The target is a PaaI family thioesterase from Rhizobium sp. TH135.

Target sequence: MADLLPFELQPPILGQITLTASPTDDFHNLVGTVHGGWIMTMLDTAMALAAQTTLAAGEACMSHETSAKFVKPVRSNAGPVTITGRVISRGRSLITLDGQVQDQNGKLLAHGTSTCVVMAV

Starting minibinder sequence: QSRRERIAEQAKNFINILESELKKFEEAAASGGSSEETEEARELLESMLENASENYEAIIKKLQ

The two are predicted to dock like this:
């Protein structure tokens, strides 16, 4: 089921996840731009994985809030985009994150934030 | 959907992603592509996978 969201994960580092993905025709509207749902899902995945890099044994986190701003249209024929998720701060029970979607030239297409609550499992 | 069920579902999704990515790193290592950066990434992925797997197993046991 992980392959239902086709992306490539670049080597992660603590607190930072970088994905590359190509939007498909299945996720665009009638004018050829990618639906915000795909973009939000990519941002959320990158930020959630970044939070995962900071968890100790017996810890889980669940997003409390996730939001995004769409800066420029993502065209389905424009080639792969880069999605970065980054931990901004990790407290005892709260992780704050940001993320961004960039085109092949580094131009910002979307960005977002997330807050995750850390809990014992 | 309960909190435990949501955590288990998230853990399972992460397990699938992390297993797939670790396989890629293992294949690269077998081809002689290892570096200090690549080994650090692999170790981080292994730690994440272990945590997600242990969380999943712990939650599933409590749901039974």

However plausible they seem, the structures and binding effects described here are all computed predictions, not measurements.

The first candidate swapped F to K at position 14 in the binder's first helix, and A to M at 41, N to W at 51 and I to W at 59 in its second. It was a far poorer predicted binder than its parent, the starting design, and could not be placed reliably on the target. Binder F14 had rested against target A48, L49 and Q52, a largely nonpolar spot that probably suits a charge badly, although the three bulkier side chains could also have been responsible.

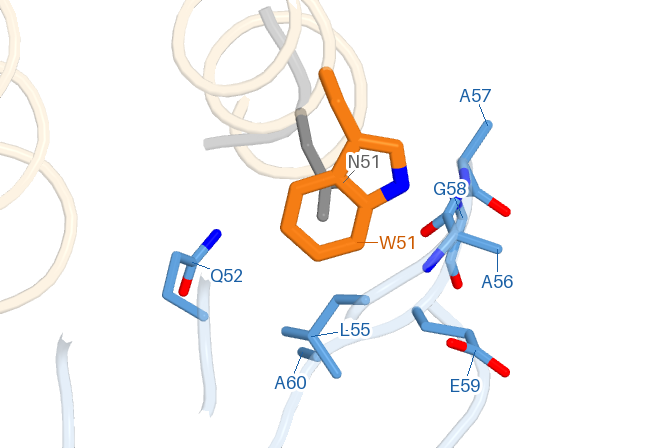
N to W at position 51, overlaid on the parent's pose near target Q52 and L55 to A60, with the old side chain gray, the new one orange and target residues blue. Each close-up shows one of several predicted models, with close polar atoms joined by dashes; the discussion ignores those that don't recur across predictions.

Next came I to L at position 17 and K to L at 62, and the predicted effect was negative. In the first helix, binder L17 kept target F7 and L49 but lost A2, suggesting that shape matters even between isomers. Near the end of the second helix, binder L62 gave up the lysine's faint contact with target V121.

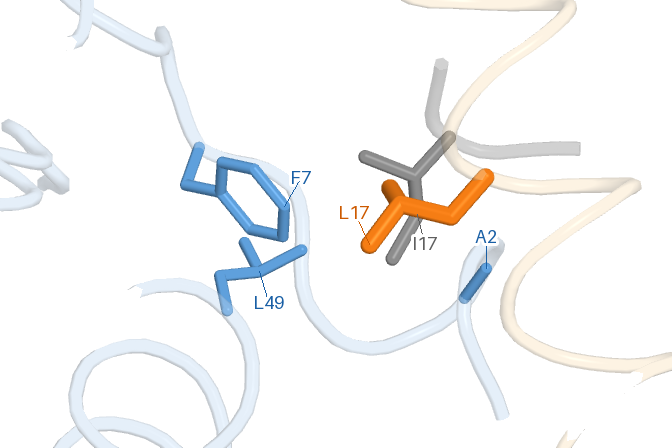
I to L at position 17, beside target A2, F7 and L49.

With F to N at position 14 and L to W at 44, the candidate was predicted to bind far more weakly, and no trustworthy complex emerged. Asparagine removed a broad nonpolar ring, while tryptophan added bulk where binder L44 had fitted against target P12, I13 and T53. Either could have upset the fit.

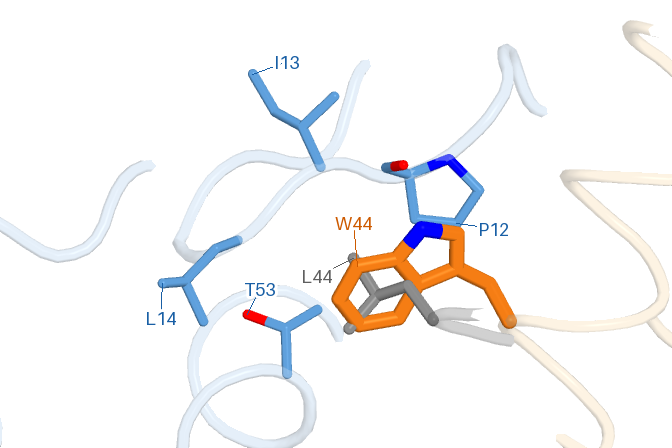
L to W at position 44, with target P12, I13, L14 and T53.

Swapping R to D at position 6 and L to I at 45 gave a candidate far inferior by the score. Both positions kept their partners, target M62 and P12 respectively, so local contacts explain little. Elsewhere the first helix seemed to loosen: binder R3 lost target M119, binder F14 lost target A48, and binder Q10 lost its hydrogen bond to the backbone of target C61.

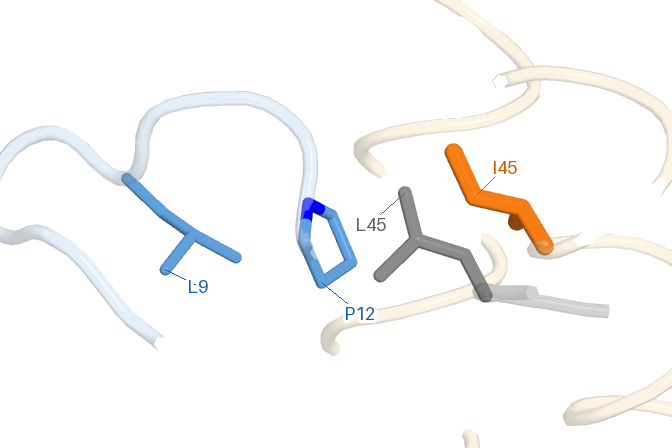
L to I at position 45, next to target L9 and P12.

The predicted effect of L to D at position 45 with M to Q at 48 was strongly negative, and the binder's placement became uncertain. In the parent, these second-helix neighbours had covered target P12, Q52 and T53. Burying polar groups costs them their water, so an aspartate facing a proline ring was a plausible culprit.

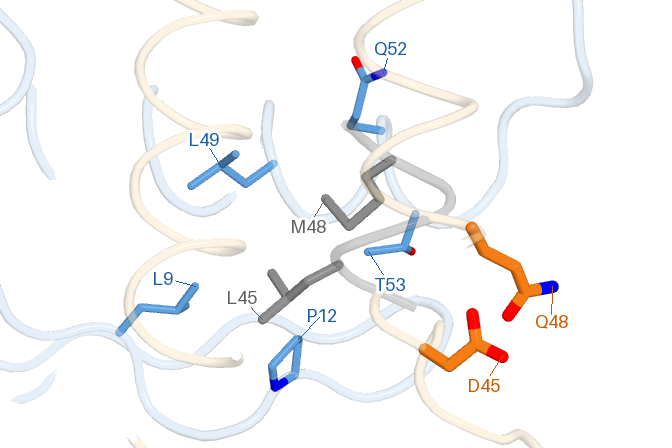
M to Q at position 48 and L to D at 45, overlaid on the parent's pose by target L9, P12, Q52 and T53.

Another candidate combined L to Q at position 44 with M to L at 48 and was about level by the score. Binder Q44 traded nonpolar packing for a hydrogen bond to the backbone of target P12, while binder L48 lay against target P12 and T53. Binder N51 and N55 gained hydrogen bonds to the target backbone and binder Q10 lost one. Gains and losses may have cancelled, and the starting design remained the parent.

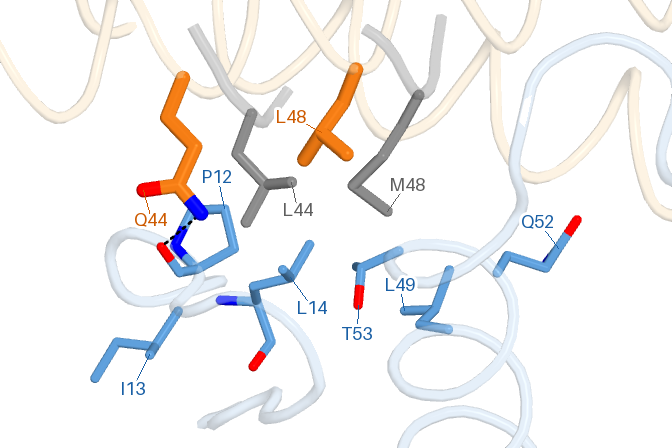
L to Q at position 44 and M to L at 48, near target P12, I13, Q52 and T53.

Four swaps followed: Q to R at position 10, S to T at 35, M to W at 48 and N to L at 51. The predicted effect was roughly neutral, and none was kept. Binder R10 added contacts with target Q52, M62 and S63, binder W48 spread over target P12, I13, L14 and T53, and binder L51 met target A56 and A57. Position 35, in the binder's loop, stayed clear of the interface. The extra contact was perhaps offset as binder F25 and A41 lost target P11 and P12 respectively.

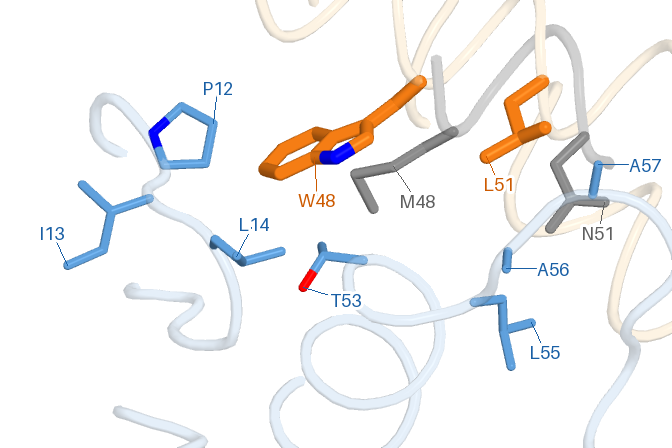
M to W at position 48 and N to L at 51, with target P12 to L14, T53 and L55 to A57.

R to Y at position 3 together with L to F at 44 made a much poorer predicted binder. Binder Y3 added target M62 to its contact with M119, while binder F44 exchanged target T53 for L14. The binder also lost its hydrogen bond to target C61 and its contact with target A48. The rings may have nudged the helices out of place, though neither was tested alone.

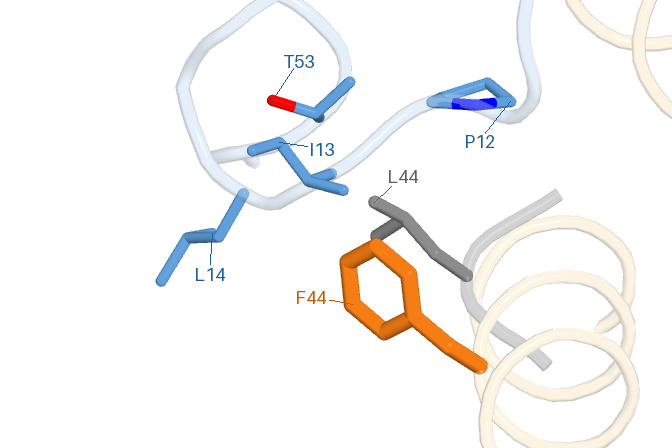
L to F at position 44, among target P12, I13, L14 and T53.

The candidate carrying L to F at position 45 and M to Y at 48 was predicted to bind much more weakly. It yielded no dependable structure from which to read new contacts. Two aromatic rings one helical turn apart may have overcrowded the surface around target P12 and T53.

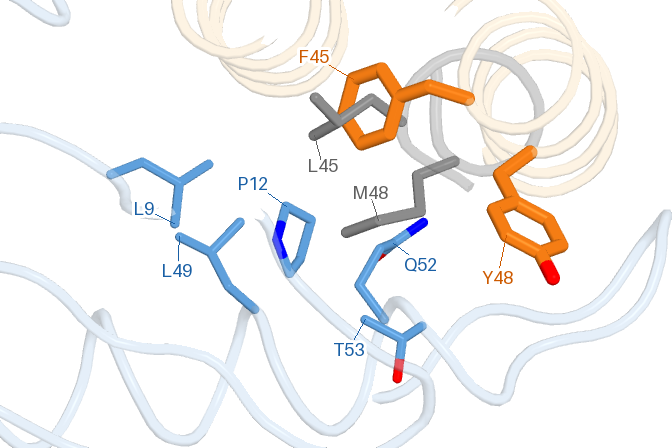
M to Y at position 48 and L to F at 45, overlaid on the parent's pose by target L9, P12, Q52 and T53.

Swapping N to A at position 51 and N to Q at 55 left predicted binding about the same, so the parent stood. Binder position 51 only grazed the target before and after. The longer binder Q55 preserved the hydrogen bond to the backbone of target E59 and leaned on target A60 instead of V121, suggesting that either amide could serve here.

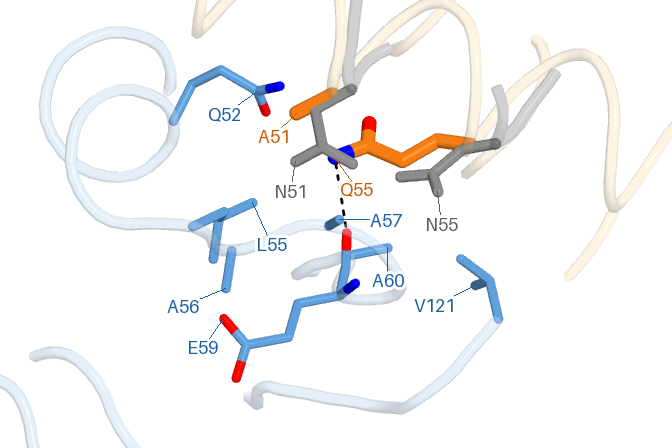
N to Q at position 55 and N to A at 51, near target Q52, L55, E59, A60 and V121.

With I to V at position 17 and L to V at 44, the candidate was far inferior by the score. Binder V44 retained its partners, but binder V17 no longer held target A2, F7 or L49. The whole binder shifted, and its R3 and I7 came off target M119. Valine may have been too short to anchor the middle of the first helix.

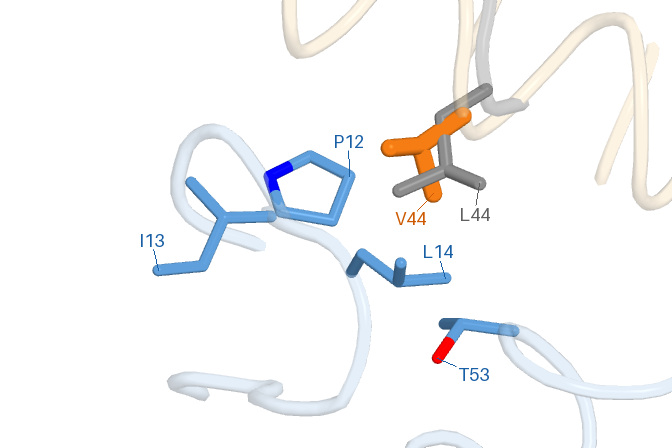
L to V at position 44, beside target P12, I13, L14 and T53.

Then came K to R at position 24 and A to G at 41. This candidate was predicted to bind more tightly and became the parent. Binder R24 kept the salt bridge to target E8, also packed against it, and added a hydrogen bond to the backbone of target L9, as arginine's broad, multi-donor tip allows. Binder G41 only brushed target P11 and P12, yet binder E21, F25 and L45 all gained contacts with that target loop. Removing the methyl group perhaps let the loop settle closer, but the credit cannot be divided.

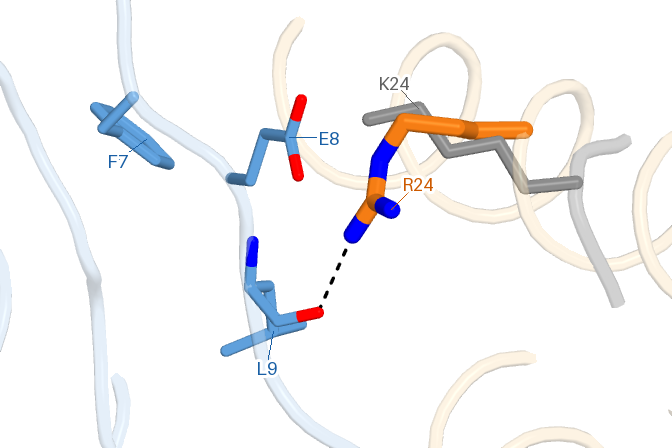
K to R at position 24, with target F7, E8 and L9.

That parent received I to V at position 7, F to R at 14, F to I at 25 and N to S at 51, with a strongly negative predicted effect. Binder R14 merely skimmed the patch the ring had covered, and binder I25 lost target L9, P11 and P12. Binder V7 lost target M119, and binder S51 lacked the parent's hydrogen bond to the backbone of target A56. All four swaps thinned the interface, so the blame may be shared.

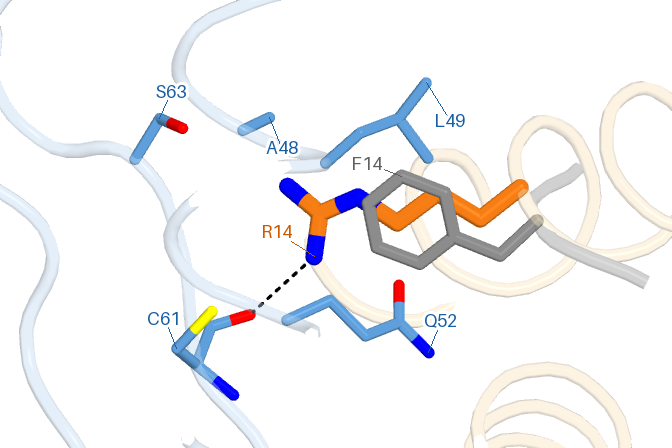
F to R at position 14, facing target A48, L49, Q52, C61 and S63.

A candidate with E to F at position 21, K to R at 23, T to I at 38 and M to W at 48 was a better predicted binder, and all four swaps were carried forward. In a shifted pose, binder F21 lay against the nonpolar target residues L5, F7, L9 and L49, and binder R23 formed a salt bridge with target D3. Binder W48 spanned the target's P12, I17 and T53, while binder I38 stayed marginal. More buried nonpolar surface and the new charge pair probably helped, although the same tryptophan had earlier been part of a neutral combination.

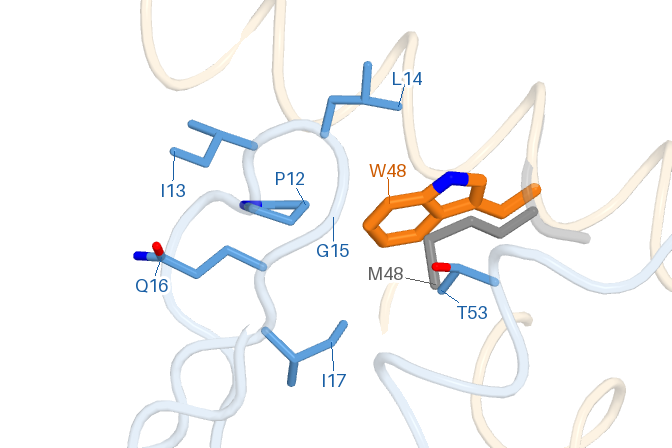
M to W at position 48, with the old binder overlaid on the new pose by target P12 to I17 and T53.

L to Q at position 44 paired with K to D at 62 gave a far poorer predicted binder. Binder L44 had covered target P12, I13 and L14, and binder K62 had come to pack against target V121 and hydrogen-bond to its backbone. Neither replacement held any lasting contact. Glutamine at 44 had been tolerated alongside leucine at 48, so either its setting now differed or the charge reversal near the target's chain end did much of the harm.

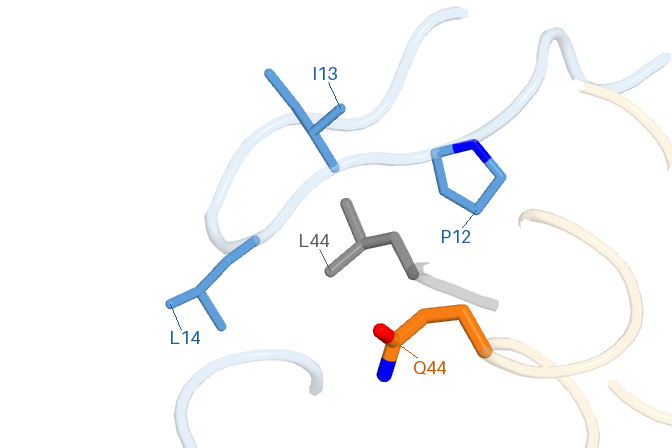
L to Q at position 44, next to target P12, I13 and L14.

After F to Y at position 14 and F to E at 25, the candidate was predicted to bind far more weakly. Binder Y14 kept target L49 and Q52 but lost T53, and binder E25 let go of target L9 and P11. Both swaps brought polar groups to largely nonpolar surfaces, a likely reason for the decline.

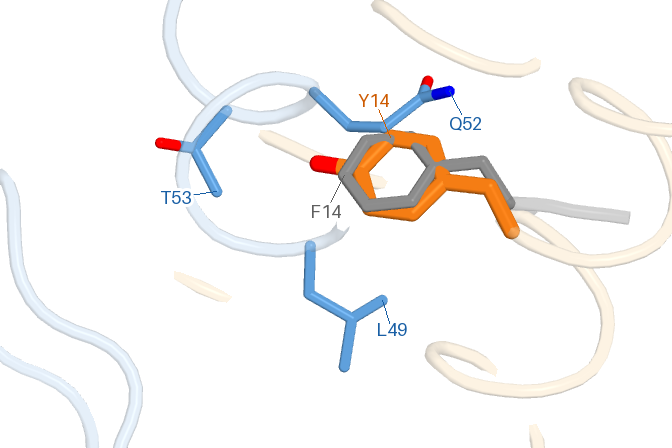
F to Y at position 14, with target L49, Q52 and T53.

The combination of R to V at position 3, Q to V at 10, F to N at 25 and K to L at 62 was far inferior by the score. Both valines touched target M62, and the leucine stayed on target V121. However, nonpolar side chains could not replace the hydrogen bonds from binder Q10 and K62 to the backbone of target C61 and V121, and binder N25 lost target L9 and P11. These losses apparently outweighed the new packing.

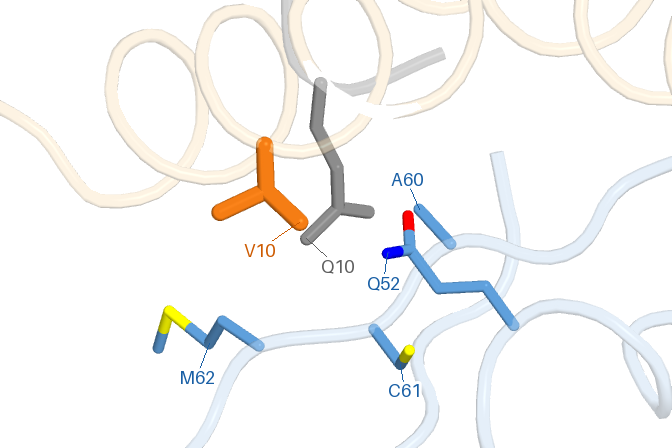
Q to V at position 10, near target Q52, A60, C61 and M62.

Swapping F to S at position 21 and E to L at 37 produced a candidate superior by the score, and both swaps were kept. Binder S21 retained only target L9 of the ring's four partners, while binder L37 offered target P11 a more nonpolar neighbour than glutamate had. Further away, binder R3 and R6 gained target M62, and binder I7 gained target M119. The smaller residue may have let the first helix reseat, though the leucine could equally account for the gain.

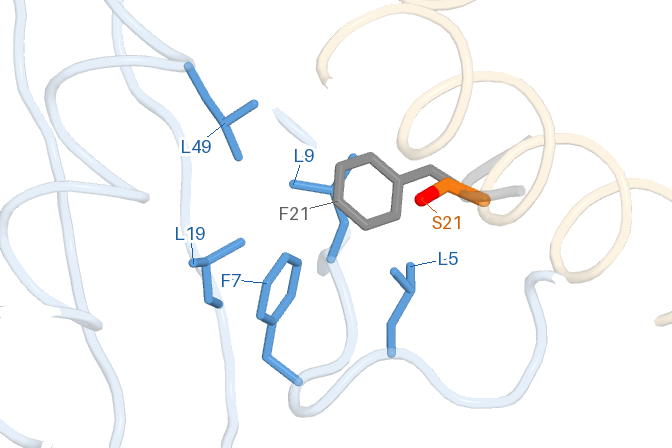
F to S at position 21, among target L5, F7, L9, L19 and L49.

That candidate was the best overall and a far better predicted binder than the starting design, from which it differed by S21, R23, R24, L37, I38, G41 and W48.

Final sequence: QSRRERIAEQAKNFINILESSLRRFEEAAASGGSSELIEEGRELLESWLENASENYEAIIKKLQ

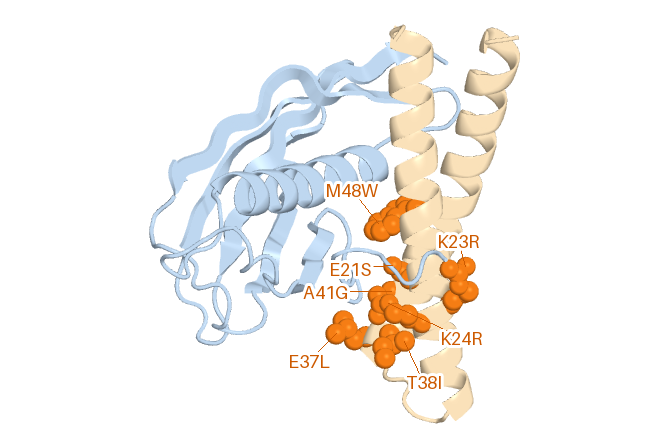
The whole final complex, with the target pale blue, the binder pale orange and the side chains that differ from the start as orange spheres.

For this target, the predictions favor a nonpolar core drawn from both binder helices. In the first, they favor phenylalanine at 14 against target L49, Q52 and T53, isoleucine at 17 against target L5, F7 and L49, and phenylalanine at 25 on target P11. In the second, they favor leucines at 37, 44 and 45 around the target loop from L9 to L14, with tryptophan at 48 reaching target P12, I17 and T53. Small residues at binder positions 21 and 41 accompanied predicted gains, so filling every space was not required.

Around that core, the predictions favor arginine at binder position 24 for target E8 and the L9 backbone, and hydrogen-bond donors for other exposed target backbone: amides at binder 51 and 55 for the stretch from L55 to E59, and lysine at binder 62 for V121. Binder R3, R6 and I7 supply packing over target M62 and M119.

The predictions argue against polar or charged residues at binder positions 14, 25 and 45, aromatic rings at 44 or 45, and shortening or reshaping the isoleucine at 17. Because every candidate carried several swaps, each of these preferences is an inference from combinations.